The target was a bacterial acylphosphatase with the sequence: MKQQIHVWYAGRVQGVGFRMTAEEAAHRTAVVGWVKNLRDGRVELVAEGEKQQLIELVDSIRYGPMRNFIQHIHVEWNPATNAFTKFGIRYF

The starting binder was a nanobody, numbered sequentially along its chain: QLQLVESGGGLVQAGGSLRLSCTASGSALNMGWFRQGPGKEREFVAYIARLSGATYYADSVKGRFTISRDNAKNTLYLQMNSLKSEDTAVYYCAASSLPLGLGDVWGKGTRVTVSS

Predicted structure:
Amino acid sequence: MKQQIHVWYAGRVQGVGFRMTAEEAAHRTAVVGWVKNLRDGRVELVAEGEKQQLIELVDSIRYGPMRNFIQHIHVEWNPATNAFTKFGIRYF
Amino acid sequence: QLQLVESGGGLVQAGGSLRLSCTASGSALNMGWFRQGPGKEREFVAYIARLSGATYYADSVKGRFTISRDNAKNTLYLQMNSLKSEDTAVYYCAASSLPLGLGDVWGKGTRVTVSS
């Protein structure tokens, strides 16, 4: 059953290639959604897929190449909207 | 509730090798190793994803440590080569469970002491 994960990353997460790394992890786990920078300095990610794929995505970002830039992670689980067909970086 | 039991710790000379094991009481998603040295906070060592098999390592152990798992036996391994005194720590097995991810479940730890 598809679900949605909604994640906020705080720390030194902008200007370091974080969104590109998150996009690569999302493609490897075959999830759909988006990642974007927020004006307050955080990075926001929304992904939809199977629960195991979503957990692998979050863990891959948390312990992957950008791990030392992340100071705090907030995660919310929601029903899937089925509104996405790919995973991409948003700029707004 | 998933339970994790580590084994394989002990005293070893610098430059030596050890293999740690962690047996899970059931199927786990992602798994990893953390360690806590004397007077230090617990730090990430290595991670292995269940679905993709992707591995990640702390910079301090890259090229020396290898994480692996045997899903049929519910067992996680850490092969530690070229050990250094700074590798002395209690090593903890960690697993992800739904819904929270890696670090939801911890073992009691196994002590590794590297002597010079």
């Amino acid at each position: 059953m598809k679900q949605q994960i909604h994640v906020w990353y705080a720390g030194r997460v902008q200007g370091v290639g974080f969104r590109m790394t998150a996009e690569e992890a999302a493609h490897r786990t075959a999830v759909v959604g988006w990642v974007k920078n927020l004006r307050d300095g955080r990075v926001e990610l929304v992904a939809e897929g199977e629960k195991q794929q979503l957990i692998e995505l979050v863990d891959s970002i948390r312990y992957g190449p950008m791990r030392n830039f992340i100071q705090h992670i907030h995660v919310e689980w929601n029903p899937a909207t089925n509104a996405f067909t790919k995973f991409g970086i948003r700029y707004f | 509730q998933l339970q994790l039991v580590e084994s394989g710790g002990g005293l070893v000379q610098a430059g030596g090798s050890l293999r740690l094991s962690c047996t899970a009481s059931g199927s786990a998603l992602n798994m990893g190793w953390f360690r806590q040295g004397p007077g230090k906070e617990r730090e990430f060592v290595a991670y292995i994803a269940r679905l993709s098999g992707a591995t990640y390592y702390a910079d301090s152990v890259k090229g020396r440590f290898t994480i692996s798992r045997d899903n049929a036996k519910n067992t996680l391994y850490l092969q530690m080569n070229s050990l250094k005194s700074e590798d002395t720590a209690v090593y903890y097995c960690a697993a992800s469970s739904l819904p929270l991810g890696l670090g939801d479940v911890w073992g009691k730890g196994t002590r590794v002491t590297v002597s010079s």

All structures and effects on binding described here were computed predictions, not laboratory measurements.

The first mutant carried N30->R, replacing a binder asparagine that hydrogen-bonded to and lay against target D59. With this mutation, predicted binding weakened relative to the starting design, which remained the template (the best design so far). The complex could not be modelled reliably, leaving it unclear why arginine failed to profit from the nearby acid.

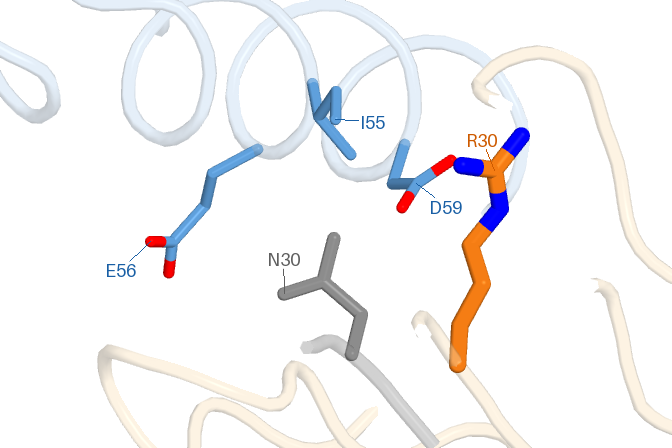
The N30->R site, with the old side chain in gray, the new one in orange and target I55, E56 and D59 in blue. These views use one predicted model apiece and draw its polar contacts as dashes; the text counts only contacts that most of the models share.

N30->K exchanged the same partner of target D59 for lysine. In terms of binding, it was predicted to make the binder inferior to the template. Again no dependable structure emerged, but both results suggested that a long cation could not replace a short amide here.

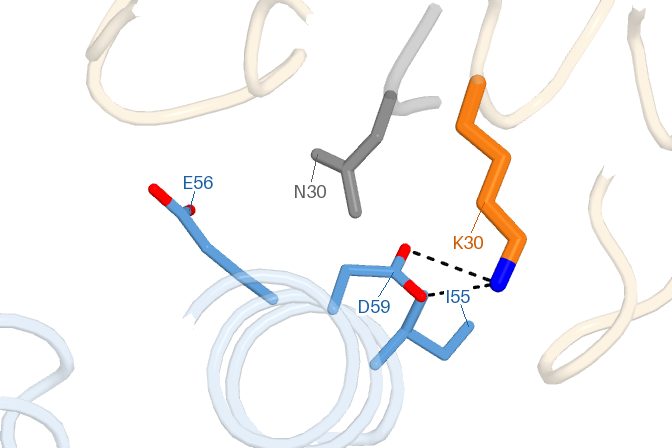
N30->K beside target I55, E56 and D59.

R50->N shortened a binder residue that only grazed target E56. Relative to the template, the mutant was predicted to be an equivalent binder, and it was not retained. The asparagine made only glancing contact with target Q52 and E56, so neither side chain appeared to contribute much.

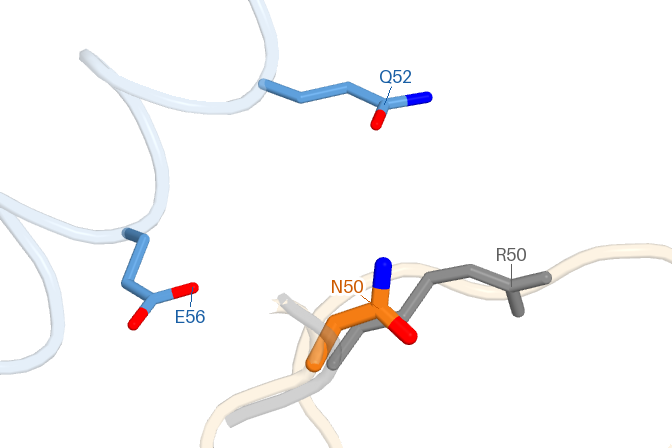
R50->N with target Q52 and E56.

A49->K placed a long, charged side chain where the binder's alanine rested against target E56. In terms of computed binding, this was a large step backward from the template. No trustworthy arrangement of the chains was found; possibly burying the lysine's charge cost more than pairing with the glutamate could repay.

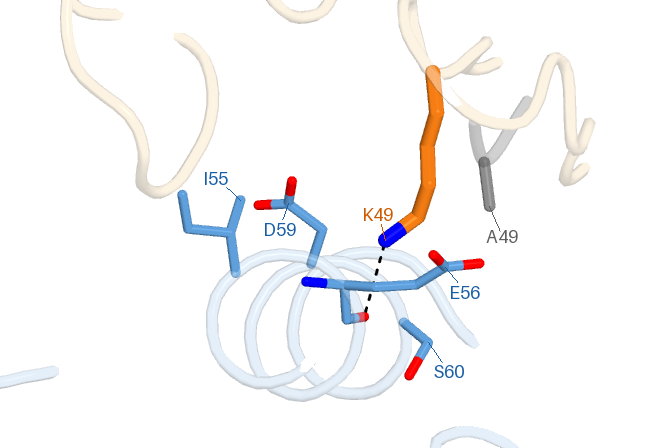
A49->K near target I55, E56, D59 and S60.

Y47->K removed a binder ring that lay against target D59 and Y63. Our calculations indicated that the mutation disfavored complex formation. The lysine's placement was uncertain, but it may have offered a poorer nonpolar surface to the target's tyrosine.

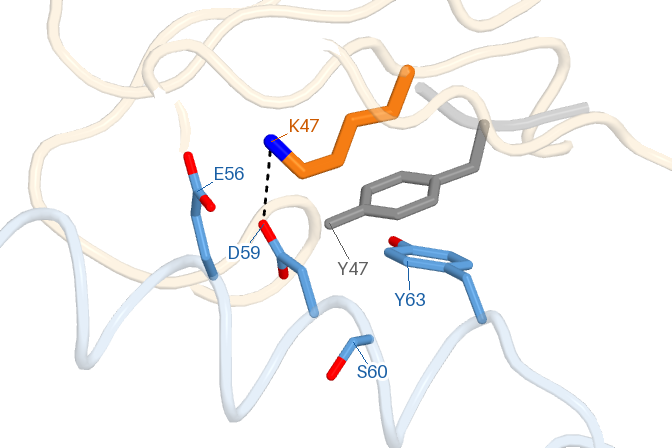
Y47->K with target E56, D59, S60 and Y63.

Y47->E introduced the opposite charge at the same contact with target D59 and Y63. With glutamate, predicted binding weakened sharply. Although no reliable complex was obtained, the position seemed to tolerate neither charge, and repulsion from target D59 could explain the heavier penalty for an acid.

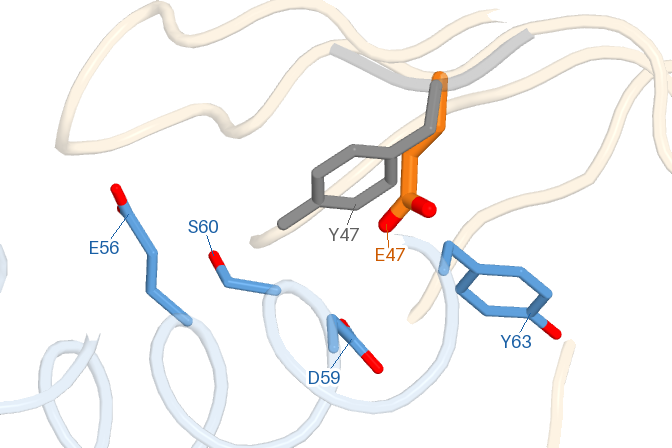
Y47->E laid onto the earlier design's pose, with target E56, D59, S60 and Y63.

Y47->L put a smaller, aliphatic residue in place of the tyrosine adjoining target D59 and Y63. The calculations rated this binder superior to the template, and it became the new template. Leucine kept both contacts, while binder Y56 lost touch with target P65. An aromatic ring was apparently unnecessary, and a compact, uncharged side chain may have fitted more easily.

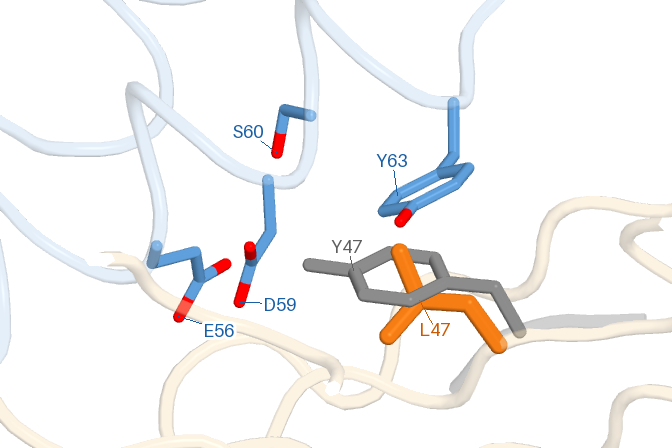
Y47->L among target E56, D59, S60 and Y63.

S52->G removed the side chain of a binder serine that held target E56 through both side-chain and backbone hydrogen bonds. Relative to the template, the mutant was a poorer predicted binder. Glycine made no lasting target contact. Binder L47 also parted from target Y63, and backbone hydrogen bonds from binder L51 to target E56 and from binder Y57 to target R67 disappeared. The serine therefore probably helped to anchor its whole loop.

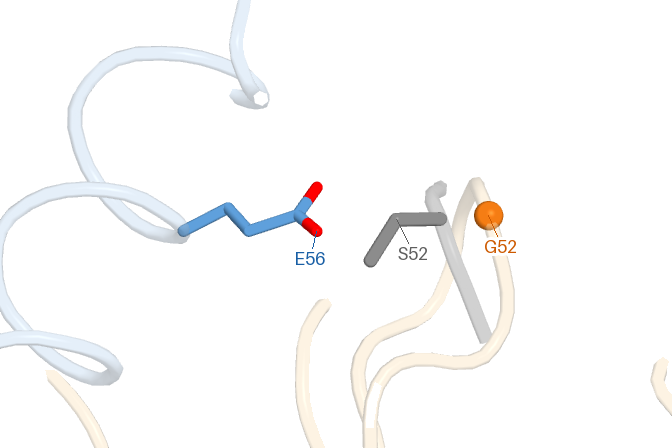
S52->G beside target E56.

L51->R altered a binder leucine that leaned on target Q52 and Q53 and formed a backbone hydrogen bond to target E56. In terms of modelled binding, it was neither a gain nor a loss, and leucine stayed. Arginine preserved the packing, formed a salt bridge with target E56 and hydrogen-bonded to the backbone of target R28, while binder N30 bonded to that of target I55. Losses may have offset these gains: binder S52 gave up its backbone bond to target E56, and binder Y56 its contacts with target R28 and G64.

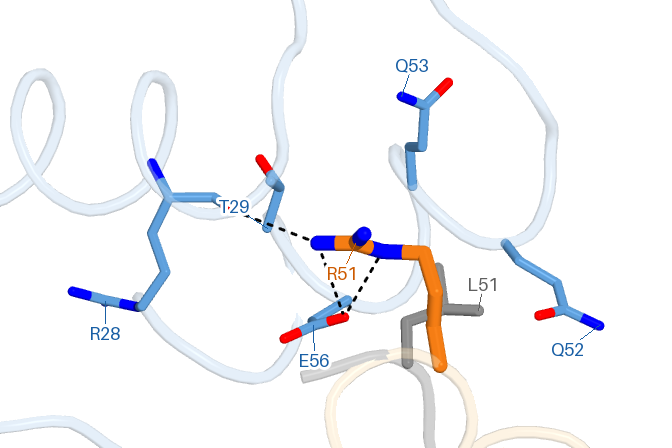
L51->R with target R28, T29, Q52, Q53 and E56.

A49->I enlarged the binder alanine next to target E56 into a β-branched residue. By our calculations, this disfavored complex formation. Isoleucine still touched target E56, and binder Y56 gained contact with target Y63 and P65, but binder L51 lost its backbone hydrogen bond to target E56. Branching so near the main chain may have displaced the loop.

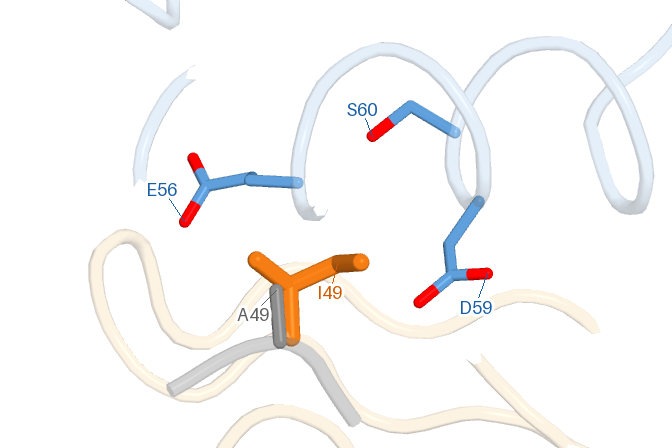
A49->I near target E56, D59 and S60.

N30->Y substituted a bulky ring for the binder amide that hydrogen-bonded to target D59. With tyrosine, predicted binding fell steeply. The chains could not be positioned with confidence, so crowding and loss of that bond remained only plausible causes.

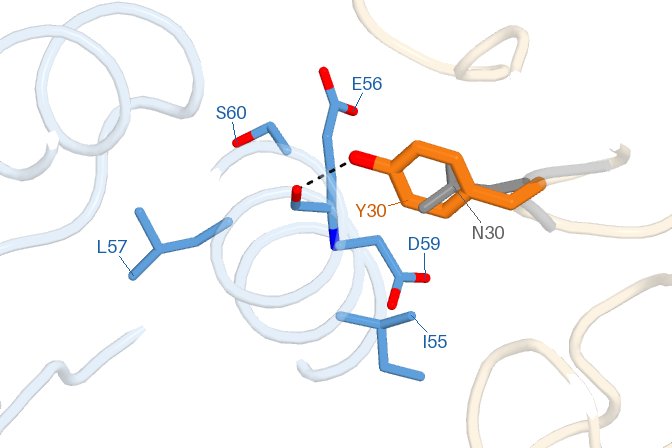
N30->Y with target I55, E56, L57, D59 and S60.

G101->R added a side chain where the binder's glycine merely brushed target I55 and D59. The mutant was expected to bind less well than the template. Arginine sat close to target R62, and binder P99 gained contact with target I55 but lost its backbone hydrogen bond to target W77. Repulsion between the positive charges probably disturbed this loop.

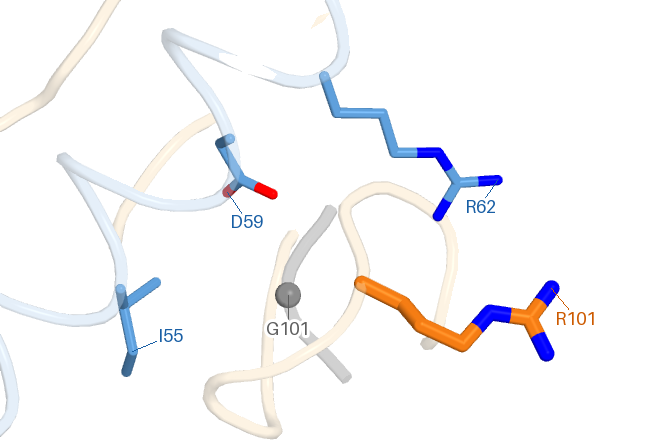
G101->R with target I55, D59 and R62.

A49->L replaced the binder alanine abutting target E56 with leucine. Relative to the template, this made a far better predicted binder, and the mutation was carried forward alongside Y47->L. Both the new leucine and binder L51 now packed against target E56, although binder Y56 lost its hydrogen bond to target R28. These modest changes did not fully explain so large a gain. Being uncharged, unlike lysine, and branching farther out than isoleucine, leucine may have filled space without straining the loop.

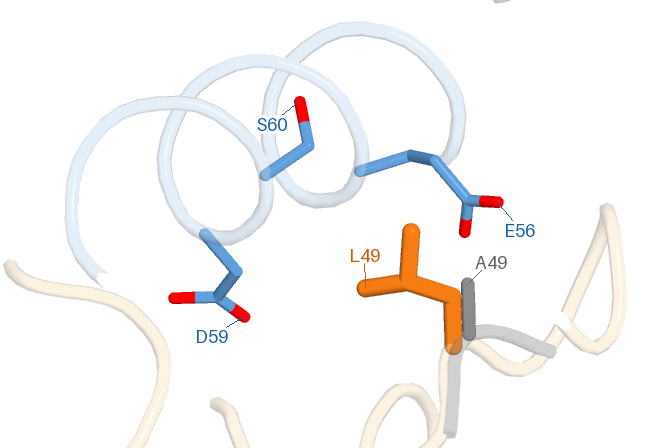
A49->L near target E56, D59 and S60.

D104->F made an aromatic residue of a binder aspartate that had no persistent target contact. In terms of predicted binding, it improved on the template and was incorporated. Phenylalanine settled against target Y63, binder L49 reached target S60, and binder L98 gained a backbone hydrogen bond to target K51 and contact with target Q52. Target D59 meanwhile lost its packing with binder N30 and L47 and a hydrogen bond from binder S96. Fuller burial of the target's tyrosine likely helped to outweigh those losses.

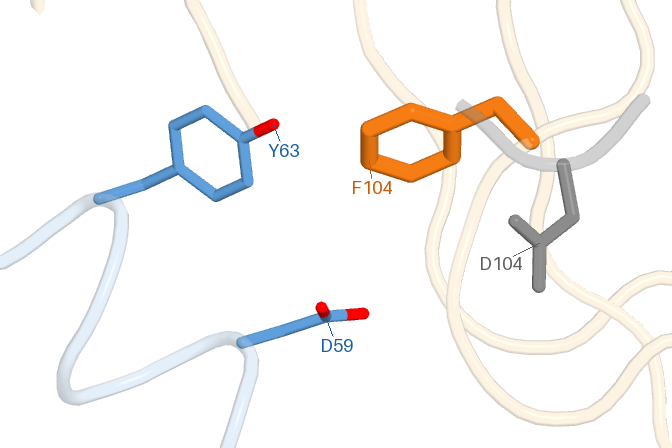
D104->F with target D59 and Y63.

N30->I swapped the binder's hydrogen-bond donor to target D59 for a nonpolar residue of similar size. Our calculations indicated that this strongly disfavored complex formation. Isoleucine touched the aspartate without bonding to it. Binder L98 lost its hold on target K51 and Q52, although binder L100 met target V75. Covering a carboxylate without offering a polar partner was probably costly.

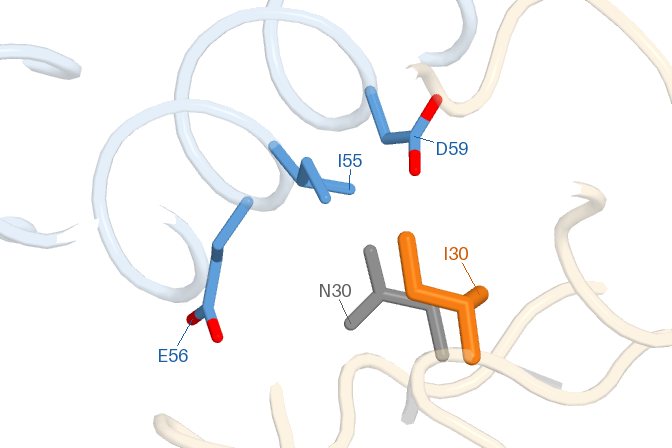
N30->I beside target I55, E56 and D59.

L49->F enlarged the binder leucine that sat against target E56 and S60. With phenylalanine, modelled binding weakened, and leucine was kept. The ring maintained both contacts and also reached target D59, so it may have exceeded the available room or crowded that acid.

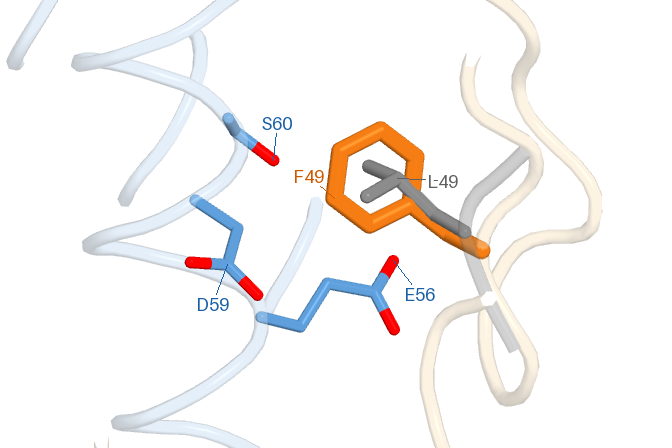
L49->F near target E56, D59 and S60.

The best design overall combined Y47->L, A49->L and D104->F and was predicted to bind far better than the starting nanobody, with a confidently modelled interface. Its sequence was: QLQLVESGGGLVQAGGSLRLSCTASGSALNMGWFRQGPGKEREFVALILRLSGATYYADSVKGRFTISRDNAKNTLYLQMNSLKSEDTAVYYCAASSLPLGLGFVWGKGTRVTVSS

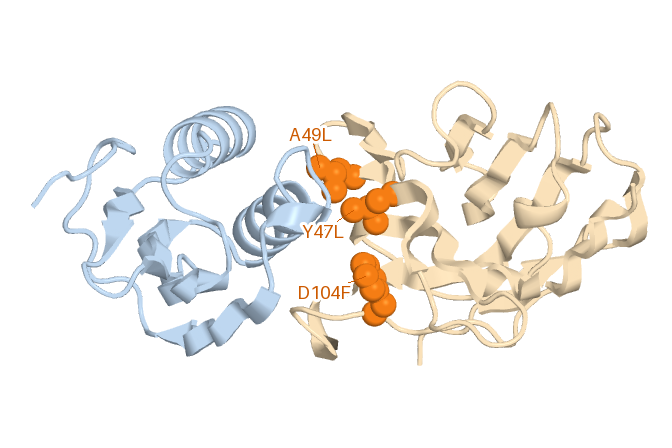
The final complex, with the target in pale blue, the binder in pale orange and binder L47, L49 and F104 as orange spheres.

Taken together, the predictions favored nonpolar side chains fitted along the target's helical face, with short polar residues meeting its acids. Binder F34, F44, L47, Y56 and F104 surrounded target Y63, while binder L29, L51, L98 and L102 covered the target surface around K51, Q52, I55 and W77. Target R67 formed a salt bridge with the binder's own D59 and a backbone hydrogen bond with binder Y57. Among the residues tried, the models preferred leucine at binder positions 47 and 49, phenylalanine at 104, asparagine at 30 for bonding to target D59, and serine at 52 for bonding to target E56. Binder positions 50 and 51 each tolerated the substitution tested.

The predictions disfavored charge at binder position 47, lysine, β-branching or an aromatic ring in place of leucine at 49, long or nonpolar residues at 30, glycine at 52, and arginine at 101 beside target R62. Although the target presented acidic residues at the heart of the site, no added lysine or arginine improved predicted binding.